The target is a SnoaL-like domain-containing protein from an unclassified Rhodococcus.

Target sequence: MMTVPSSVTRLEAAINSHNAEEIAACFSLDYVSEVPQYPVRNFIGRETVERNWTKLLARTPDLRARVLRSAINGGEVWSEWEMEGSTTDGAPAVIAGPVIWRTDADGLISWARFYLDPVTSDPTPLP

Starting nanobody, numbered sequentially along the chain: DVQLVESGGGLVQPGGSLRLSCAASESISSIDFMAWYRQGPGEQRELVAVILDNETQIYADSVKGRFTISRDNAKNMVYLLMSNLRPEDTAVYYCNRYNKKPWGQGTQVTVSS

Computed backbone of the complex, before any changes:
């Protein structure tokens, strides 16, 4: 019987509550965010978490998230996410990918590498 | 325990530059996070910059574009190059392993005309 790390279940529930303050509360005050595929998006701080999620939730008011699987490796929490919803103009929005993080002594996410990316709804097949 | 000693602070005019130094008592090459924090008068300590073991640099919005964190593993040193300094950068600056006790004495930076 696999136990999902509490930081994962807490963040999943917070996202599905559509409350950016609750989402930000899953993160430490001085949270460090890496976005390895787009390093210009790296940032520090819980305040920026709240700001970013406020924008995402406004753009996708029906967004729902689920964790497909998770694991613990050497003090790191690995999780695979899928998020689905619709933009305000009715277009489908899908965001997916893994996230890797560490928690502080209070159980808050203190550092994460986010590999979440929009999923193309009609991709070009490889040649 | 790694001992960290900050130095390089001082009085500087707005628009000026300073380089802060952090000397570590042990090798820092395997330490995941090295960081600079600051605490202004009457304020809480805030994280300003982080350098990861892969040398990725991440900054608070308030200093992005003006401050540069770096490390020299051969000398066990971490640096903060501060440029275009403003009065609101006035603070005691601390080097740390990402919010790990104990904190050092820090080094005072005062930006005043």
């Amino acid at each position: 019987m696999m136990t999902v790390p509490s930081s994962v279940t807490r963040l999943e529930a917070a996202i599905n509550s559509h409350n950016a303050e609750e989402i930000a509360a899953c993160f430490s005050l001085d949270y460090v965010s890496e976005v390895p595929q787009y390093p210009v998006r790296n940032f520090i701080g819980r305040e920026t978490v709240e700001r970013n999620w406020t924008k995402l939730l406004a753009r996708t008011p029906d967004l729902r998230a689920r964790v497909l699987r998770s694991a613990i490796n050497g003090g790191e929490v690995w999780s695979e996410w899928e998020m689905e919803g619709s933009t305000t103009d009715g277009a489908p929005a899908v965001i997916a990918g893994p996230v890797i993080w560490r928690t502080d002594a209070d159980g808050l996410i203190s550092w994460a590498r986010f590999y979440l990316d929009p999923v193309t709804s009609d991709p070009t097949p490889l040649p | 325990d790694v001992q960290l000693v900050e130095s390089g602070g001082g009085l500087v005019q707005p628009g000026g530059s300073l380089r802060l130094s952090c000397a570590a008592s042990e090798s820092i090459s395997s330490i995941d996070f090295m960081a600079w924090y600051r605490q202004g008068p009457g304020e809480q300590r805030e994280l300003v910059a982080v350098i990861l073991d892969n040398e990725t640099q991440i900054y608070a919005d308030s200093v992005k574009g003006r401050f540069t964190i770096s490390r020299d593993n051969a000398k066990n040193m971490v640096y903060l190059l501060m440029s275009n300094l403003r009065p609101e950068d006035t603070a005691v600056y601390y080097c740390n392993r990402y919010n790990k006790k104990p904190w050092g004495q820090g080094t005072q930076v005062t930006v005043s005309s």

All structures and effects on binding described here are computed predictions, not measurements.

## Variant 1: Y98H

Binder Y98, in CDR3, hydrogen-bonds to the backbone of target D30 and S110 and packs against target V32 and S110. With histidine in its place, the nanobody is predicted to bind better. H98 keeps the packing and the D30 backbone bond but gives up the bond to S110, while binder Y37, in the framework, gains a hydrogen bond to D30. The smaller polar ring may let Y37 engage this target loop. Y98H becomes the baseline.

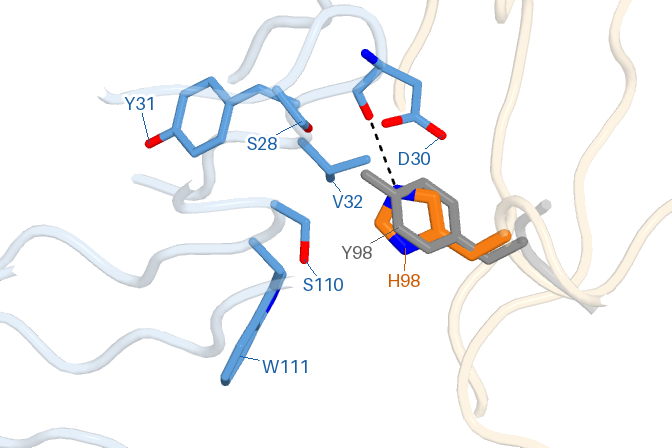
Y98H near target D30, V32 and S110, with the old side chain in gray, the new one in orange and target residues in blue. In every panel, a dashed line is a polar contact in that particular model; the text counts only contacts that most of the models share.

## Variant 2: F33Y/V50M

Binder F33, in CDR1, lies against target V32 and W111, and binder V50, in CDR2, also touches V32. The variant ranks far lower and has no reliable modelled pose. Both replacements add bulk and could crowd V32, but their effects cannot be separated. The baseline stands.

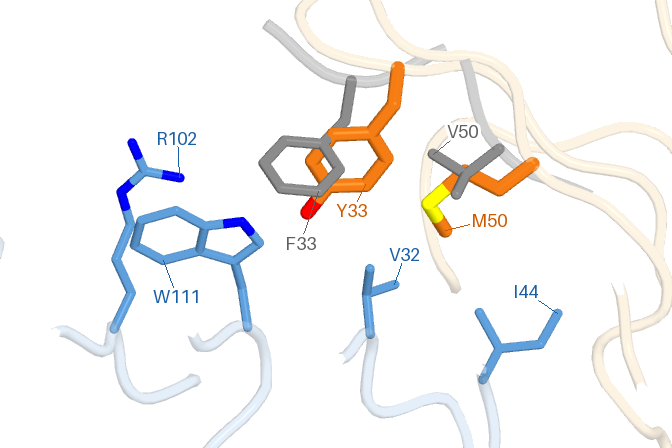
F33Y/V50M with target V32, I44, R102 and W111.

## Variant 3: I58N

Binder I58, in CDR2, rests on the target loop formed by N42, F43 and I44. Asparagine here is predicted to weaken binding greatly. The nanobody no longer settles into a convincing position, probably because a polar amide is a poor substitute for a hydrophobic side chain against this largely nonpolar loop. I58 stays.

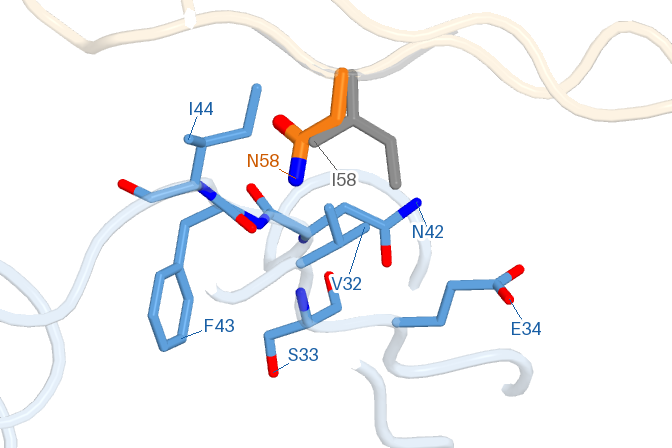
I58N laid onto the earlier design's pose, beside target N42, F43 and I44.

## Variant 4: H98T/N99H

Binder H98 bonds to the backbone of target D30 and packs against V32 and S110, while its CDR3 neighbor N99 only grazes D30. The modelled interaction gets weaker. T98 makes no lasting contact, H99 remains marginal, and binder Y37 loses its bond to D30. Threonine may be too short to replace the ring, although the change at 99 could contribute. Neither is kept.

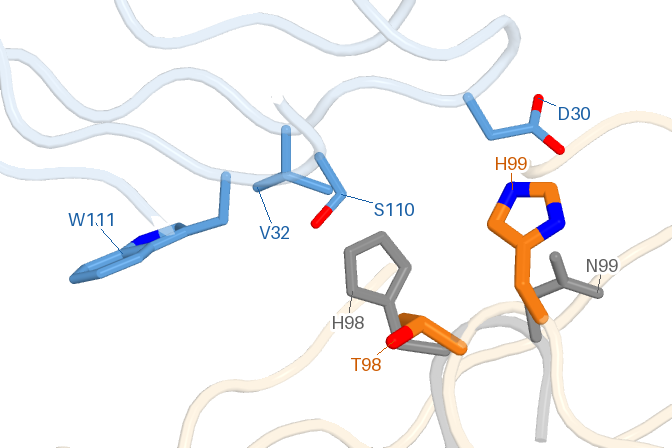
H98T/N99H near target D30, V32 and S110.

## Variant 5: H98A

This change alone reduces binder H98, which touches target D30, V32 and S110, to a methyl side chain. The result is expected to be a much weaker binder. A98 has no persistent target contact, and the bond from binder Y37 to D30 again disappears. The histidine therefore appears both to contribute directly and to support Y37, and it is retained.

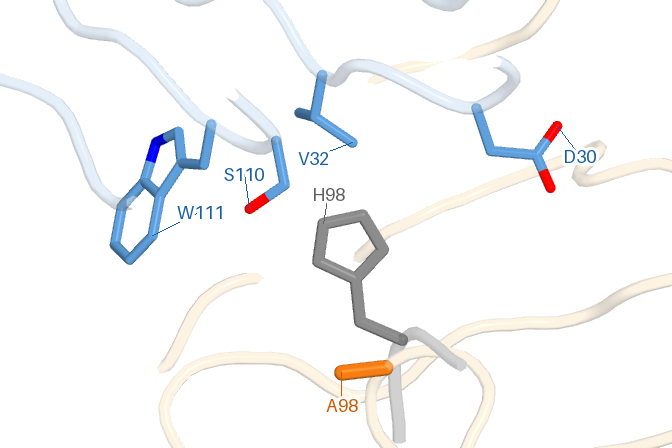
H98A with target D30, V32, S110 and W111.

## Variant 6: F33N/N99L

In the baseline, binder F33 packs against target V32 and W111, and binder N99 hardly reaches D30. This pair is predicted to bind far worse. L99 picks up packing against target S110, but N33 only brushes W111, and the salt bridge between binder D32 and target R102 is lost. Removing the aromatic ring plausibly loosens CDR1, though neither change is isolated. Both are dropped.

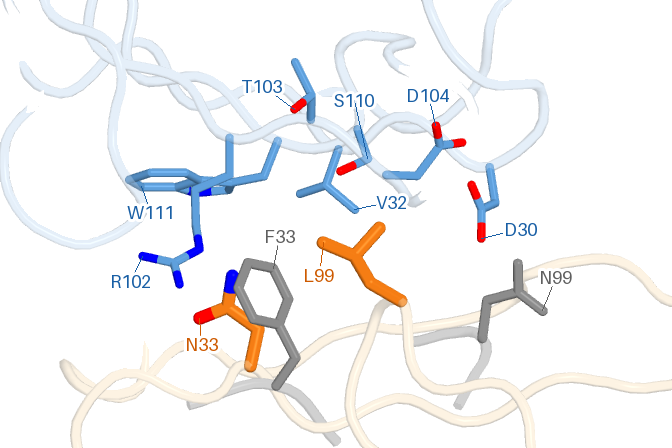
F33N/N99L among target D30, V32, R102, S110 and W111.

## Variant 7: E55P

Binder E55 lies in CDR2 and has no regular contact with the target. With proline, the design ranks about the same. P55 also stays clear of the interface, suggesting that neither the negative charge nor backbone freedom matters much here. The baseline keeps E55.

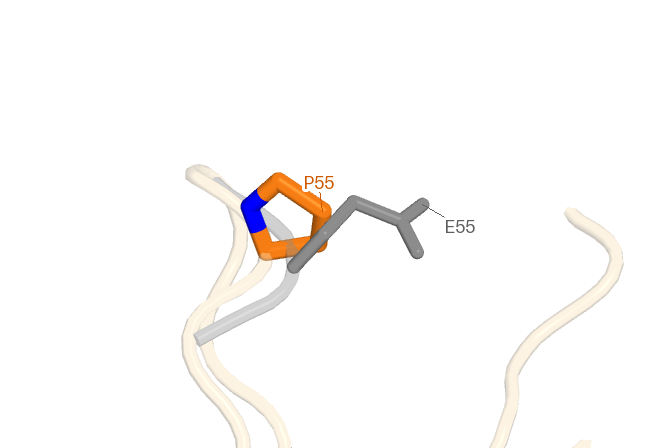
E55P, with no target residue close enough to be drawn.

## Variant 8: D53P

Binder D53 is another acidic CDR2 residue without a stable target contact. Predicted binding is essentially unchanged by the substitution. P53 forms no lasting contact either, so this part of the loop seems to tolerate proline without gaining from it. The change is not adopted.

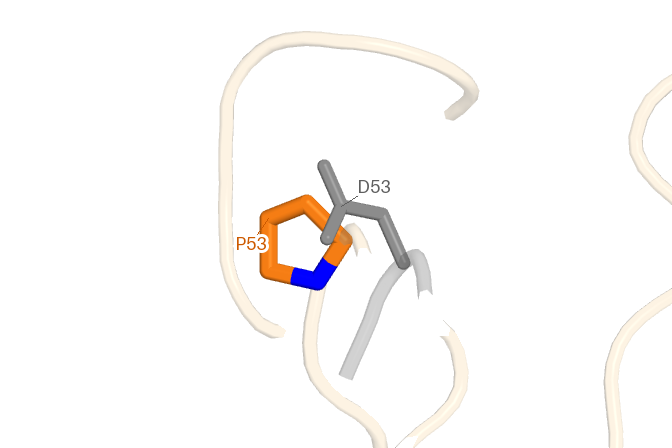
D53P, which has no target residue near enough to show.

## Variant 9: Y59W/N99P

Both binder residues are at the edge of the interface, with Y59 of CDR2 just reaching target I44 and N99 just reaching D30. The modelled interaction gets much weaker, and no dependable pose emerges. The small original contacts do not explain this. Proline might distort the backbone next to binder H98, or tryptophan might be too bulky near I58. The baseline is unchanged.

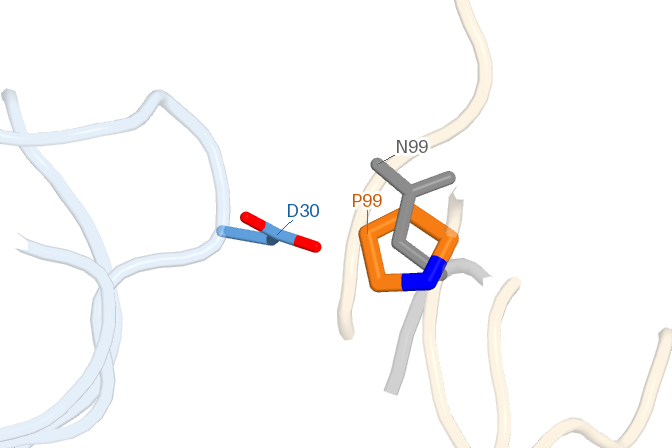
N99P near target D30, with the variant laid onto the earlier design's pose.

## Variant 10: L52R/Y59L

Binder L52, in CDR2, packs against E34 on a target strand, and binder Y59 has only a glancing contact with I44. Together the changes are predicted to strengthen binding. R52 forms a salt bridge with E34 and packs against target W111, although it also approaches the like charges of target R102 and R113. Binder I58 gains contact with E34, while L59 remains peripheral. Pairing the glutamate with a positive charge is the likeliest benefit, but L59 may share the credit. Both changes enter the baseline.

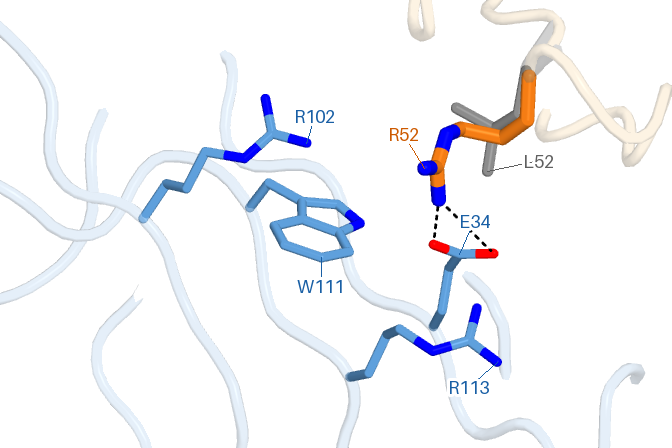
L52R with target E34, R102, W111 and R113.

## Variant 11: N54P/K100S

Neither binder N54, in CDR2, nor K100, in CDR3, holds a contact with the target. The variant ranks higher. P54 and S100 also stay off the target, but contacts shift elsewhere: binder F33 now packs against target E34, Y37 against D30, and V50 against V32. Binder R52 moves away from target R102 and W111, and binder I58 leaves E34. The benefit is presumably indirect, perhaps through loop shape, and cannot be assigned to either change. Both are carried forward.

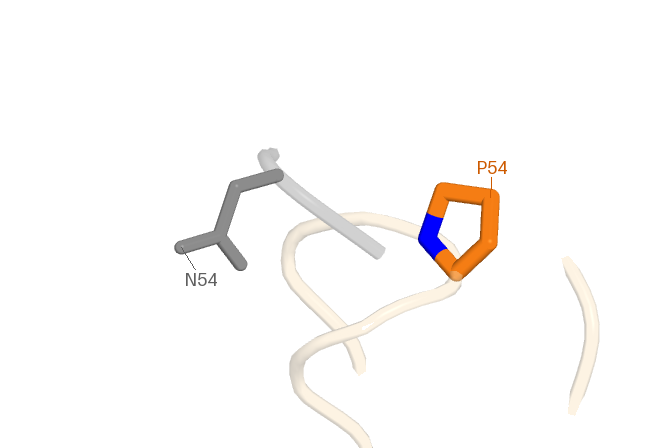
N54P, with the old binder laid onto the new pose and no target residue close enough to be drawn.

## Variant 12: R52Y

Binder R52 forms a salt bridge with target E34 while lying close to target R113. Tyrosine is predicted to bind much worse. Y52 finds no steady partner, binder F33 loses its packing against V32 and E34, and binder A60 comes away from target I44. This single change suggests that the salt bridge outweighs any repulsion from R113 and helps seat the surrounding residues. R52 is retained.

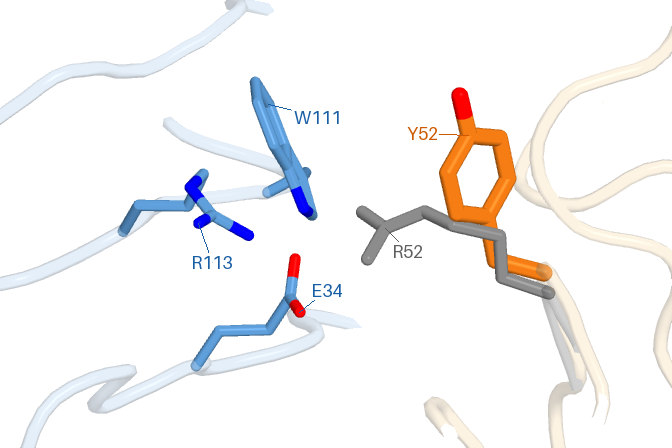
R52Y beside target E34, W111 and R113.

## Variant 13: D32P/H98F

Binder D32, in CDR1, pairs with target R102, and binder H98 combines packing with a hydrogen bond to the target D30 backbone. A far weaker binder is expected from these changes. P32 loses the salt bridge, and F98 still packs against target V32 and S110, but its ring cannot donate a hydrogen bond. Binder Y37 leaves D30 and F33 leaves V32. New hydrogen bonds from the binder L47 backbone to D30 and from binder N99 to S110 apparently do not compensate. Either change could be responsible, and neither is kept.

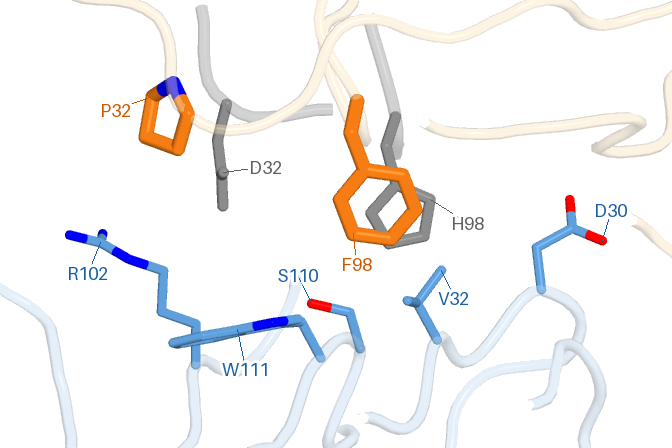
D32P/H98F with target D30, V32, R102 and S110.

## Variant 14: R52K/H98K

Lysine replaces both binder R52, the partner of target E34, and binder H98, which touches target D30, V32 and S110. The design ranks much lower. Yet K52 preserves the salt bridge, and K98 bonds to the backbone of D30 and S110, packs against D30 and V32, and adds a salt bridge to D30. Binder F33 loses contact with E34, and binder N99 loses the hydrogen bond and packing it now makes with D30 in the baseline. These contacts do not readily explain so large a drop, though flexible lysines may hold the interface less precisely. The baseline stands.

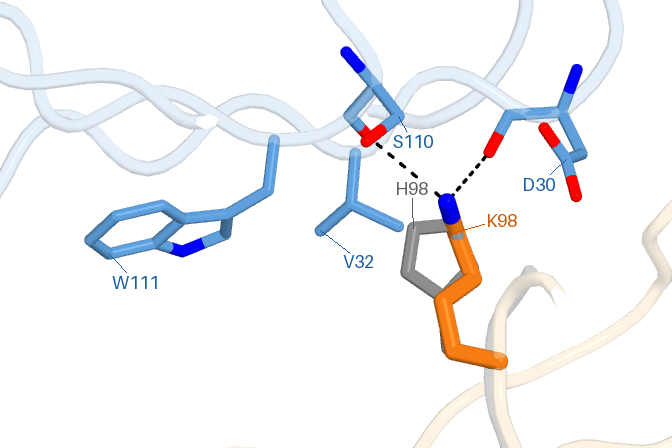
H98K near target D30, V32 and S110.

## Variant 15: F33K/L59M

Binder F33 spans target V32, E34 and W111, whereas binder L59 scarcely meets I44. This combination is predicted to weaken binding sharply. K33 touches only W111, forming no salt bridge with E34, and M59 stays marginal. Contacts from binder V50 to V32 and A60 to I44 disappear, as does the N99 hydrogen bond to D30. Loss of the broad nonpolar ring is the more likely cause, though it is not tested alone. Both changes are discarded.

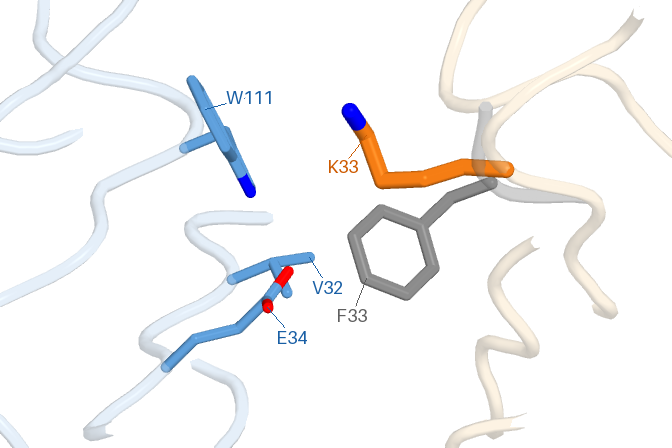
F33K with target V32, E34 and W111.

## Variant 16: H98Y

The starting tyrosine returns in place of binder H98, which bonds to the target D30 backbone and packs against V32 and S110. The modelled interaction gets weaker. Y98 bonds to the backbone of both D30 and S110 and touches V32, but binder Y37 loses its hold on D30, and binder A60 leaves I44. This mirrors variant 1 and suggests that histidine's fit with Y37 is worth more than tyrosine's added hydrogen bond. H98 stays.

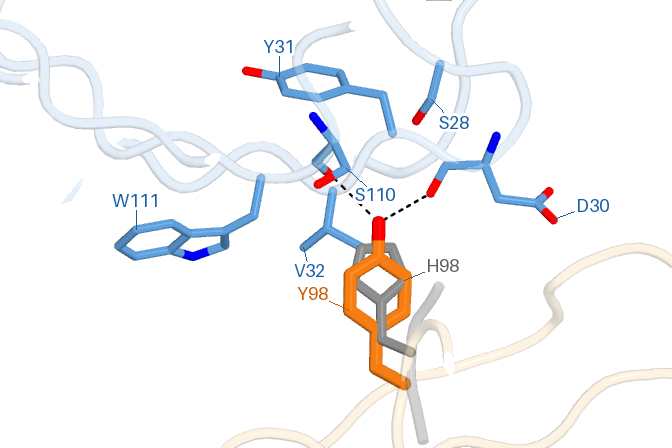
H98Y among target D30, V32, S110 and W111.

## Variant 17: R52L/N99G

Binder R52 makes the salt bridge to target E34, and binder N99 hydrogen-bonds to D30 while packing against D30 and S110. The variant is predicted to bind far worse. L52 offers E34 only packing, and G99 hardly touches D30. As with R52Y, binder F33 loses V32 and E34 and binder A60 loses I44, which points to the missing arginine, although glycine may add to the cost. Neither change is adopted.

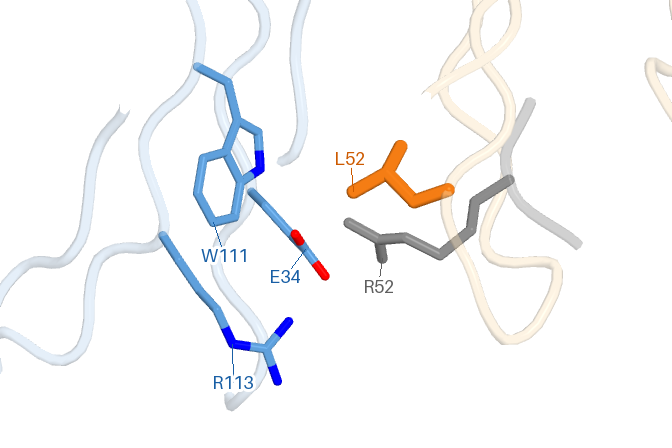
R52L beside target E34, W111 and R113.

## Variant 18: F33Y/N99E

Binder F33 packs against target V32, E34 and W111, and binder N99 engages target D30 and S110. This design is expected to be a much weaker binder. Y33 keeps the packing and adds a hydrogen bond to E34, but E99 touches only S110, and binder Y37 loses its contacts with D30. Repulsion between E99 and D30 is a plausible cause. Tyrosine cannot be cleared, however, since it also appears in the much lower-ranked variant 2. The baseline is kept.

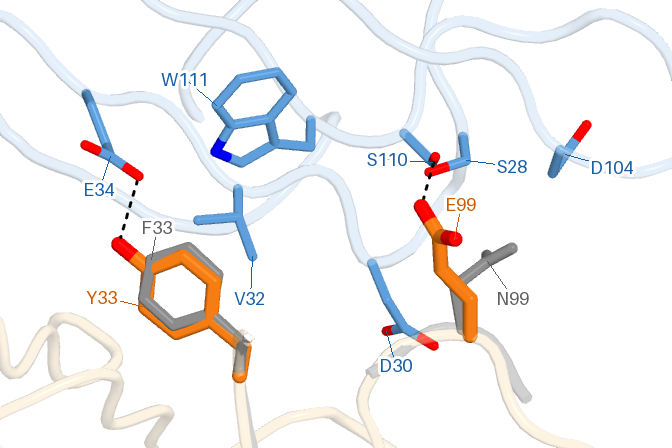
F33Y/N99E with target D30, V32, E34, S110 and W111.

## Variant 19: I58M

Binder I58 sits against target N42, F43 and I44. Methionine leaves the modelled interaction about as strong as before. M58 keeps contact with N42 and I44 but not F43. Set beside I58N, this suggests that hydrophobic character matters more here than exact shape. The baseline retains I58.

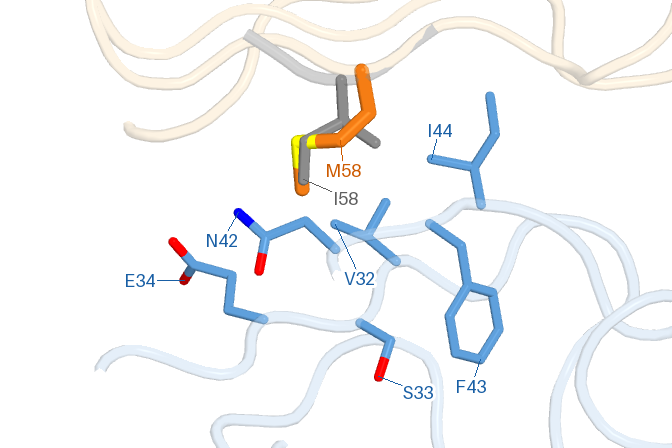
I58M next to target N42, F43 and I44.

## What the predictions favor

The best design is variant 11, which carries L52R/N54P/Y59L/Y98H/K100S. It ranks far higher than the starting nanobody, and its interface is predicted with confidence.

Final sequence: DVQLVESGGGLVQPGGSLRLSCAASESISSIDFMAWYRQGPGEQRELVAVIRDPETQILADSVKGRFTISRDNAKNMVYLLMSNLRPEDTAVYYCNRHNSKPWGQGTQVTVSS

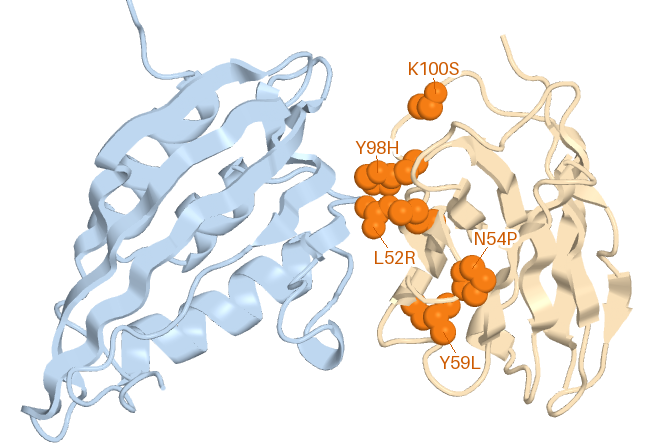
The final complex, with the target in pale blue, the binder in pale orange and side chains that differ from the start as orange spheres.

The predictions favor a binder that combines nonpolar packing with well-placed polar groups. Around target D30, V32 and S110, they prefer histidine at binder position 98, together with Y37 and a neutral N99 that both hydrogen-bond to D30. Target V32 and W111 are best covered by binder F33, with V50 alongside on V32. The target loop from N42 to I44 suits a hydrophobic residue at binder position 58, either isoleucine or methionine, while framework L47 and A60 also pack against I44.

The favored charge pairs are binder R52 with target E34, binder D32 with target R102, and binder D61 with R51 on a target helix, although D61 is never varied. Binder positions 53 and 55 tolerate proline, and any benefit from P54, L59 or S100 appears to be indirect.

The clearest things to avoid are alanine or tyrosine at binder position 98, asparagine at 58 and tyrosine at 52. Paired changes also argue, less directly, against replacing F33, removing D32 or placing an acid at 99 near target D30. A new hydrogen bond or salt bridge does not by itself improve predicted binding, particularly when neighboring contacts are lost.